The target is a DinB family protein from an Anaerolineae bacterium, and the sequence shown may be one domain of it. The binder is a 64-residue minibinder.

Target sequence: MTQRKETLVAELSSSRDYLVSVATQVGADQVLNSTENPLWNVHDVLAHVAIAERGLQATVNRFLAGEDLPEGFSLDYWNERQVAKLSERSVDELLAGLGASRQVTLSLLAGLTDDQLAVAGIHPAGFETDVAGVFRILAWHETAHGQEIAAAIGLETGEPVDWAGFYAKARERS

Starting binder sequence: SEEVKELAEYARKKAKKLYKNGKISKEVYEALKEMIDDFEDDDDDEEEVLFFLSFFVFFIKLYQ

Predicted complex (target, then binder):
Amino acid sequence: MTQRKETLVAELSSSRDYLVSVATQVGADQVLNSTENPLWNVHDVLAHVAIAERGLQATVNRFLAGEDLPEGFSLDYWNERQVAKLSERSVDELLAGLGASRQVTLSLLAGLTDDQLAVAGIHPAGFETDVAGVFRILAWHETAHGQEIAAAIGLETGEPVDWAGFYAKARERS
Amino acid sequence: SEEVKELAEYARKKAKKLYKNGKISKEVYEALKEMIDDFEDDDDDEEEVLFFLSFFVFFIKLYQ
């Protein structure tokens, strides 16, 4: 395993551990707490994190195939639609799905060559990056949403997320 | 739709072969099956569903 892949695995693992530690502290009376995101409660944010990992898997495939996003693609609309499909899942069911999906993500990463990691494309959020960047941005995204949930349930690690800064960082590092 | 069902069946068959040949773990195989089922049930955006199901075809090729 290359040093580059080891670093990505470590980042993905660290972010997932944080997210899971926060999600397991969500009480039954807190699942519908509002977050700083006006569209989403705690449950919605957790569902969105699960959807984003599926989005990573599709995005890696799209980059490697040399394909563009579908014409008229809207990340916000896609997220809203996909989150709604998970509205009946419990937090425990969402966490189990995240665990299973992570195994697919790690298997995907393990099967990629260094040349494949360097393939460039347009991230669904509208900026250029490479396959390695798609994995790294997922890790950052999971930590950021974990902080958002933590804030919504009153944990010390909770803080407002500077999404403008997040995407500025994502553009620079790609 | 018939195209979605055919692609989903193809993806399931190939994932099962990878599992039986020891190329992927039971956990990865079960996760792929669940994800394929979730995408097959999405009737409203067939083009996006077909796009996501093509990920599973690519994933399978990666391990062959």

The complexes were modelled and the designs compared by computed interface scores, so structures and outcomes alike are predictions, not measurements.

The site on the target is mostly helical. One stretch runs from Arg54 to Leu64, another from Trp78 to Lys85, and a third from Ala100 to Gly111, with Leu69, Pro70, Phe73, Arg89 and Leu112 in loops. It mixes a greasy groove, around Ala58, Leu64, Val104 and Leu108, with a basic patch of Arg54, Arg81, Lys85 and Arg89.

The starting binder met this surface with two helices and the loop between them. On helix 2, Val28, Ala31 and Leu32 lay against Gln103, Ala100 and Val104, while Asp38 paired with Arg54 and Arg89. Asp42 in the loop and Glu48 on helix 3 formed salt bridges with Lys85 and Arg81. Helix 3 supplied a row of aromatics, Phe51, Phe52, Phe55, Phe58 and Phe59, followed by Leu62 and Tyr63. This binder was the first incumbent, the design each new swap had to beat.

## Design 1: Phe58Glu

The first swap put glutamate at position 58, on binder helix 3. It was expected to hurt binding, and the starting binder remained the incumbent. Phe58 had packed against the target's Asn61 and Leu64. The model could not place the glutamate reliably, but a negative charge is probably a poor replacement for an aromatic ring beside a leucine.

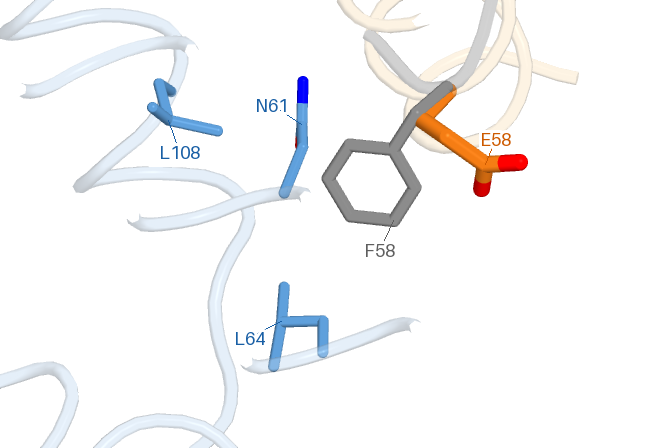
Phe58Glu, with the old side chain in gray, the new one in orange and target residues Asn61, Leu64 and Leu108 in blue. In every panel, a dashed line is a polar contact in that particular model; the description keeps to bonds found in a majority of the models.

## Design 2: Met35Arg

Here Met35, on binder helix 2, became arginine. Predicted affinity decreased, so the incumbent was kept. The methionine had made only light contact with the target's Arg54, Gln57 and Val104. No trustworthy position emerged for the new side chain; a likely problem is its positive charge near Arg54, which carries the same charge.

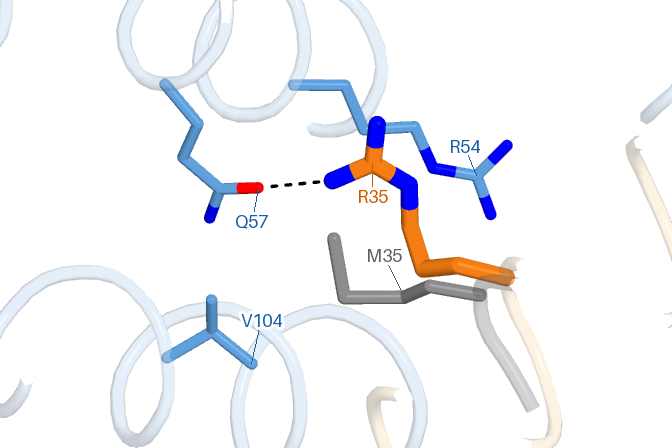
Met35Arg, shown with target residues Arg54, Gln57 and Val104.

## Design 3: Phe55Tyr

This swap added a single hydroxyl to Phe55, in the middle of helix 3. It was expected to reduce affinity and was not carried forward. Phe55 had sat among four target residues, Gln57, Asn61, Val104 and Leu108. The tyrosine's own contacts were left unsettled by the model, though a polar group added to a closely packed ring may well carry a cost.

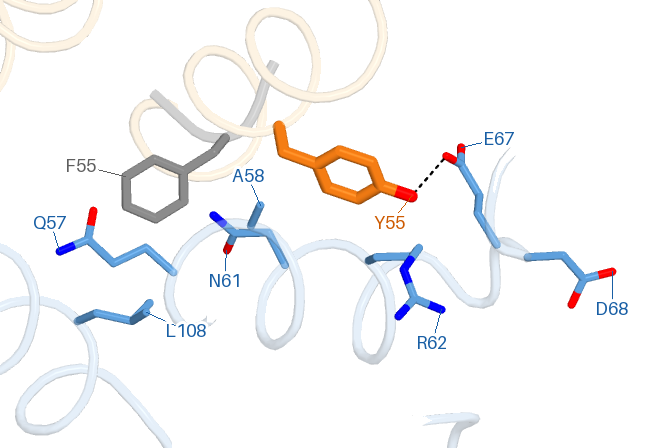
Phe55Tyr, shown with target residues including Gln57, Asn61 and Leu108.

## Design 4: Leu62Tyr

Leu62, near the end of helix 3, was exchanged for tyrosine. The swap was expected to hurt, leaving the incumbent unchanged. The leucine had rested on the target's Gly111 and Leu112. Where the tyrosine would go is uncertain, but its larger, partly polar side chain may not suit a spot that held a compact, nonpolar one.

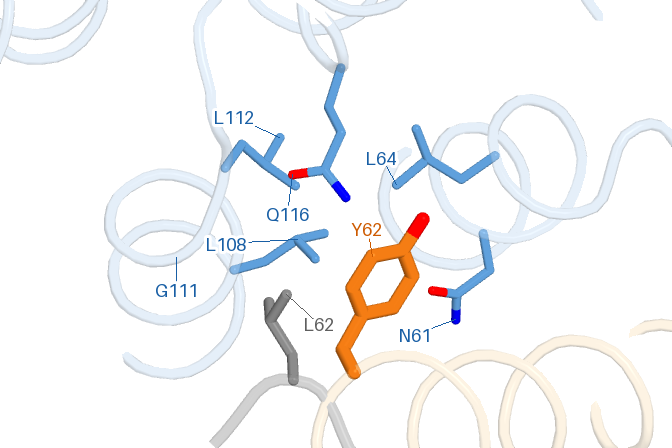
Leu62Tyr, shown with target residues including Leu108, Gly111 and Leu112.

## Design 5: Phe59Ile

At position 59 on helix 3, phenylalanine gave way to isoleucine. Predicted affinity decreased, and the incumbent stood. Phe59 had packed on Val104, Ser107 and Leu108 of the target. Isoleucine is also greasy, but it is smaller and has no ring, so it probably covers less of that surface. Its modelled position was too doubtful to confirm this.

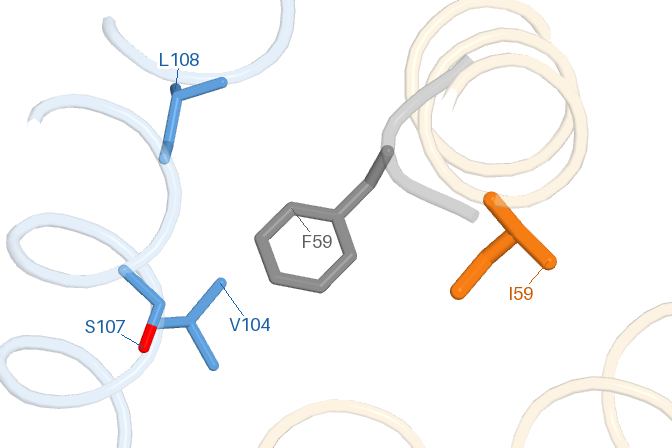
Phe59Ile, with the variant laid onto the earlier design's pose, beside target residues Val104, Ser107 and Leu108.

## Design 6: Phe59Leu

The same phenylalanine was next replaced by leucine. This too was expected to reduce affinity, and the incumbent held its place. The contacts at stake were again those with Val104, Ser107 and Leu108. Leucine's pose was not dependable either, but the same inference fits both swaps: a branched aliphatic chain seems a weaker filler here than an aromatic ring.

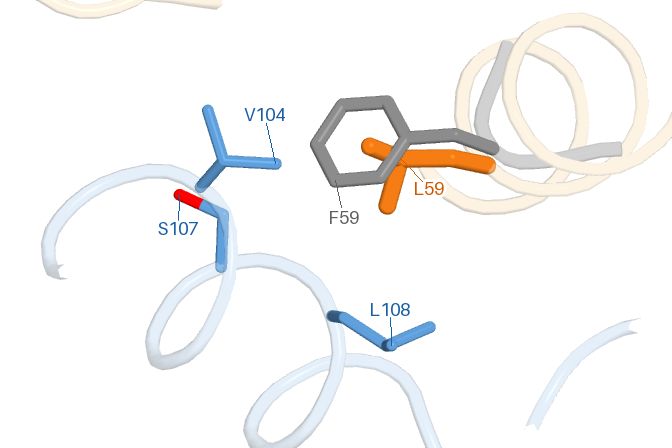
Phe59Leu, shown with target residues Val104, Ser107 and Leu108.

## Design 7: Met35Trp

Position 35 on helix 2 was revisited, this time with tryptophan. The swap was expected to hurt and was set aside. Met35 had only grazed Arg54, Gln57 and Val104, which might suggest room for something larger. The model found no reliable place for the tryptophan, and its bulk may be more than the position can take.

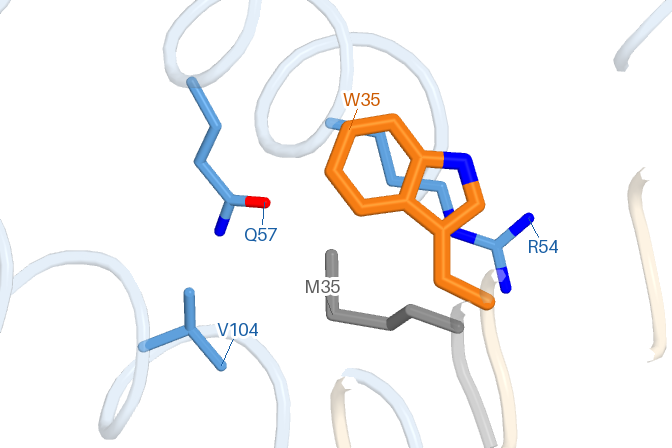
Met35Trp, shown with target residues Arg54, Gln57 and Val104.

## Design 8: Leu62Phe

Leu62 was now swapped for phenylalanine, which is like tyrosine without the hydroxyl. Predicted affinity decreased, so the leucine stayed in the incumbent. It had been packed on the target's Gly111 and Leu112. With no firm pose for the ring, the cause is open, but polarity cannot be blamed this time; the larger aromatic shape is the likelier difficulty.

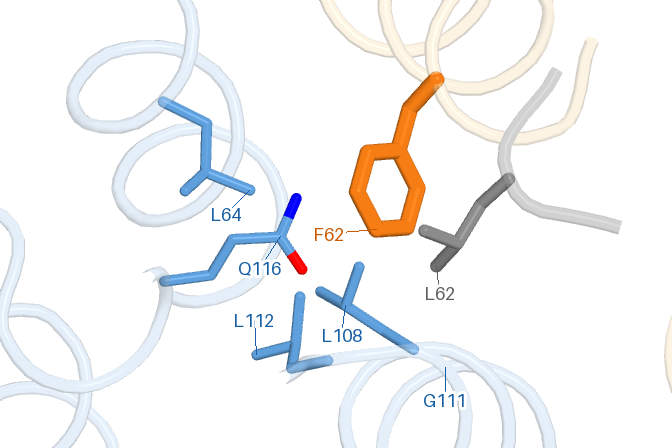
Leu62Phe, shown with target residues including Leu108, Gly111 and Leu112.

## Design 9: Ala31Phe

On helix 2, the small Ala31 was replaced by phenylalanine. This was expected to reduce affinity, and the incumbent was retained. Ala31 had lain against the target's Ala100, one small side chain against another. The phenylalanine could not be positioned with confidence, and its much greater size probably disturbs that close approach.

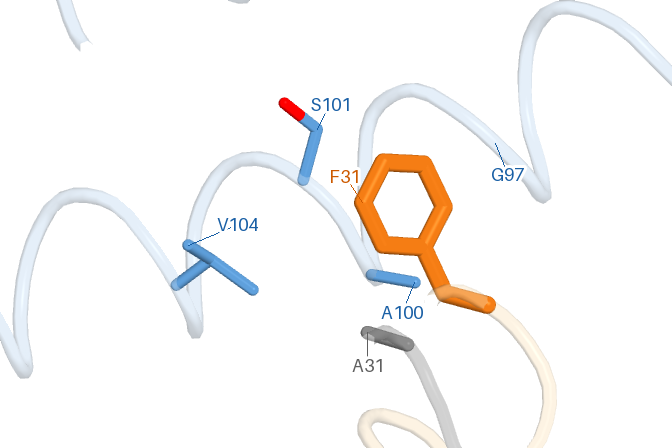
Ala31Phe, shown with target residues Gly97, Ala100, Ser101 and Val104.

## Design 10: Leu62Gln

The third swap at position 62 brought in glutamine, closer to leucine in size but polar. It was expected to hurt, and the incumbent again went forward unchanged. Leucine's packing on Gly111 and Leu112 was what the swap put at risk. The glutamine's placement was unclear, though an amide is likely a poorer partner than leucine for the nonpolar Leu112.

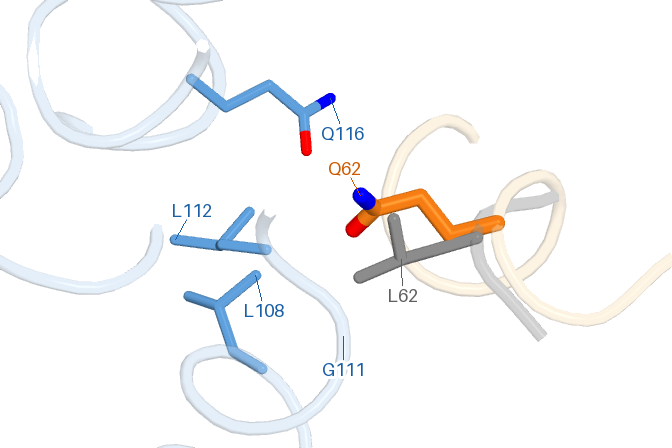
Leu62Gln, shown with target residues Leu108, Gly111 and Leu112, and also Gln116.

## Design 11: Tyr63His

Tyr63, the next-to-last residue of the binder, became histidine. The swap was expected to enhance affinity by a large margin, and this design became the incumbent. Tyr63 had packed on the target's Ser107 and hydrogen-bonded to its backbone. His63 kept that backbone bond and added one to the Ser107 side chain, so a smaller polar ring may suit the serine better. Elsewhere, Met35 now packed on Ser101, and Phe58 and Leu62 on Leu108, while Asp38 lost its packing on Arg54.

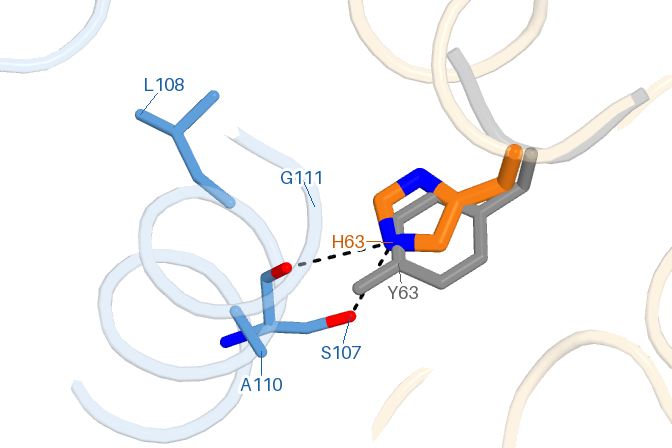
Tyr63His, shown with target residues Ser107, Leu108, Ala110 and Gly111.

## Design 12: Ala31His

With His63 in place, Ala31 on helix 2 was swapped for histidine. Predicted affinity decreased sharply, and the incumbent was kept. The histidine touched more of the target than alanine had, reaching Gly97 and Ser101 as well as Ala100. Yet Val28 lost Ser107, Leu32 lost Val104 and Met35 lost Ser101, despite new salt bridges from Glu34 to Arg89 and Asp42 to Arg81. As with phenylalanine, the likely trouble is size.

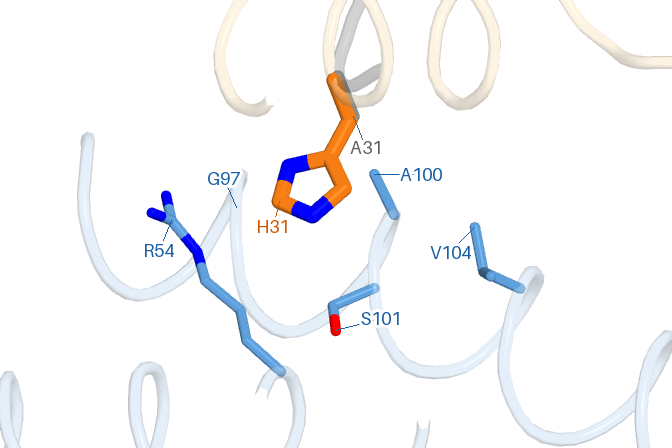
Ala31His, with the old binder laid onto the new pose, beside target residues including Gly97, Ala100 and Ser101.

## Design 13: Asp44Tyr

Asp44, in the acidic loop between helices 2 and 3, was replaced by tyrosine. The swap was expected to reduce affinity, and the incumbent did not change. Asp44 had formed salt bridges with the target's Arg81 and Lys85 and a hydrogen bond with Gln82. Tyr44 offered only a hydrogen bond to Arg54. Glu48 picked up Lys85, but Asp42 lost it. Giving up a negative charge beside a basic patch is the probable cost.

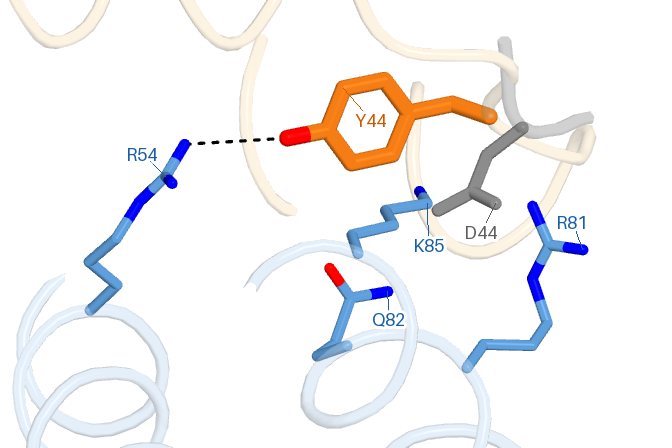
Asp44Tyr, shown with target residues Arg54, Arg81, Gln82 and Lys85.

## Design 14: Phe58Ile

Phe58 on helix 3 was tested again, now as isoleucine. It was expected to hurt badly, so the phenylalanine remained. In the incumbent it packed on Asn61, Leu64 and Leu108; isoleucine kept only Asn61. Phe39 and Phe52 also lost packing, on Arg54 and Ala58, while Asp45 and Glu48 gained salt bridges with Arg81 and Lys85. The smaller side chain, lacking a ring, probably leaves the two leucines poorly covered.

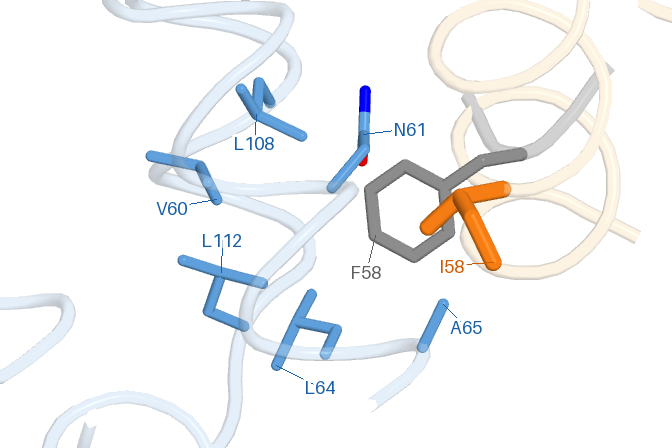
Phe58Ile, shown with target residues including Asn61, Leu64 and Leu108.

## Design 15: Phe39Trp

Near the end of helix 2, Phe39 was exchanged for tryptophan. Predicted affinity increased, and this design became the incumbent. The contacts do not explain why: Phe39 had packed on the target's Arg54, whereas Trp39 met Arg54 and Gln82 only lightly.

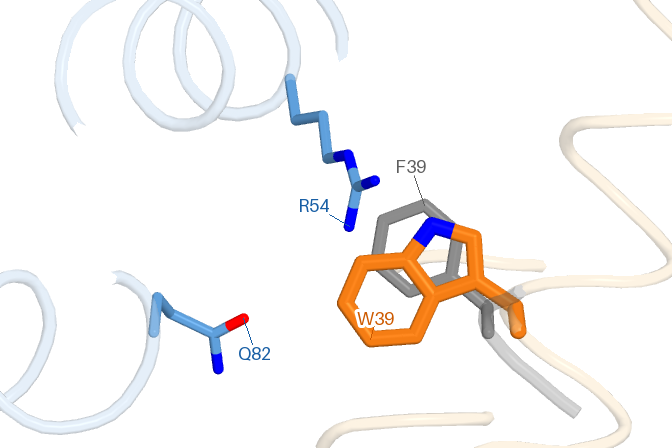
Phe39Trp, shown with target residues Arg54 and Gln82.

## Design 16: Phe51Tyr

The last swap turned Phe51, early in helix 3, into tyrosine. It was expected to help, and it replaced the incumbent. Phe51 had packed on Ala58 alone; Tyr51 also packed on Arg62, Leu69 and Pro70 and hydrogen-bonded to Arg62. A ring with a polar group plausibly suits this mixed edge of the site. Trp39 now packed fully on Arg54 and Gln82, and Asp42 gained a hydrogen bond to Gln82.

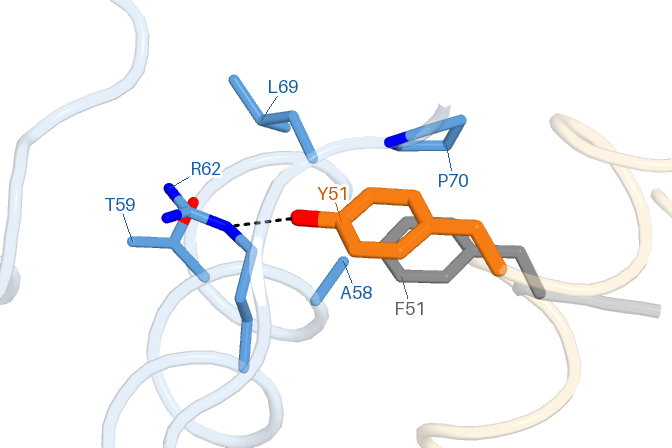
Phe51Tyr, shown with target residues Ala58, Thr59, Arg62, Leu69 and Pro70.

## The best design

The best design overall was this last one, which carries Tyr63His, Phe39Trp and Phe51Tyr. Its predicted affinity was far higher than that of the starting binder.

Final binder sequence: SEEVKELAEYARKKAKKLYKNGKISKEVYEALKEMIDDWEDDDDDEEEVLYFLSFFVFFIKLHQ

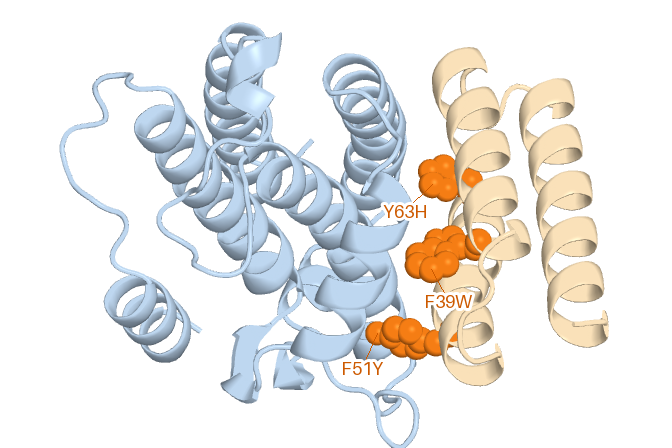
The whole final complex, with the target in pale blue, the binder in pale orange and the side chains that differ from the start as orange spheres.

## What this target wants from a binder

The predictions favor a helix 3 that lays aromatic rings along the groove. Positions 58 and 59 want phenylalanine: isoleucine was expected to hurt at both, as were glutamate at 58 and leucine at 59. Position 55 also favors phenylalanine over tyrosine, whereas position 51, facing Arg62, favors tyrosine. An added hydroxyl therefore has to be judged place by place. Position 62 wants leucine, since larger rings and a polar amide all fared worse, and position 63 favors histidine beside Ser107.

On helix 2, position 31 should stay small where it meets Ala100. Position 35 is best left as methionine rather than arginine or tryptophan, though the reason is less certain. Tryptophan is favored at 39, without a clear explanation from its contacts.

The loop should keep its acids facing Arg81 and Lys85; only Asp44 was tested there, and losing it was expected to hurt. Above all, the predictions advise against bulk at position 31, shrinking the aromatics at 58 and 59, and judging a swap by its new contacts alone: His31 gained neighbors while the packing around it suffered.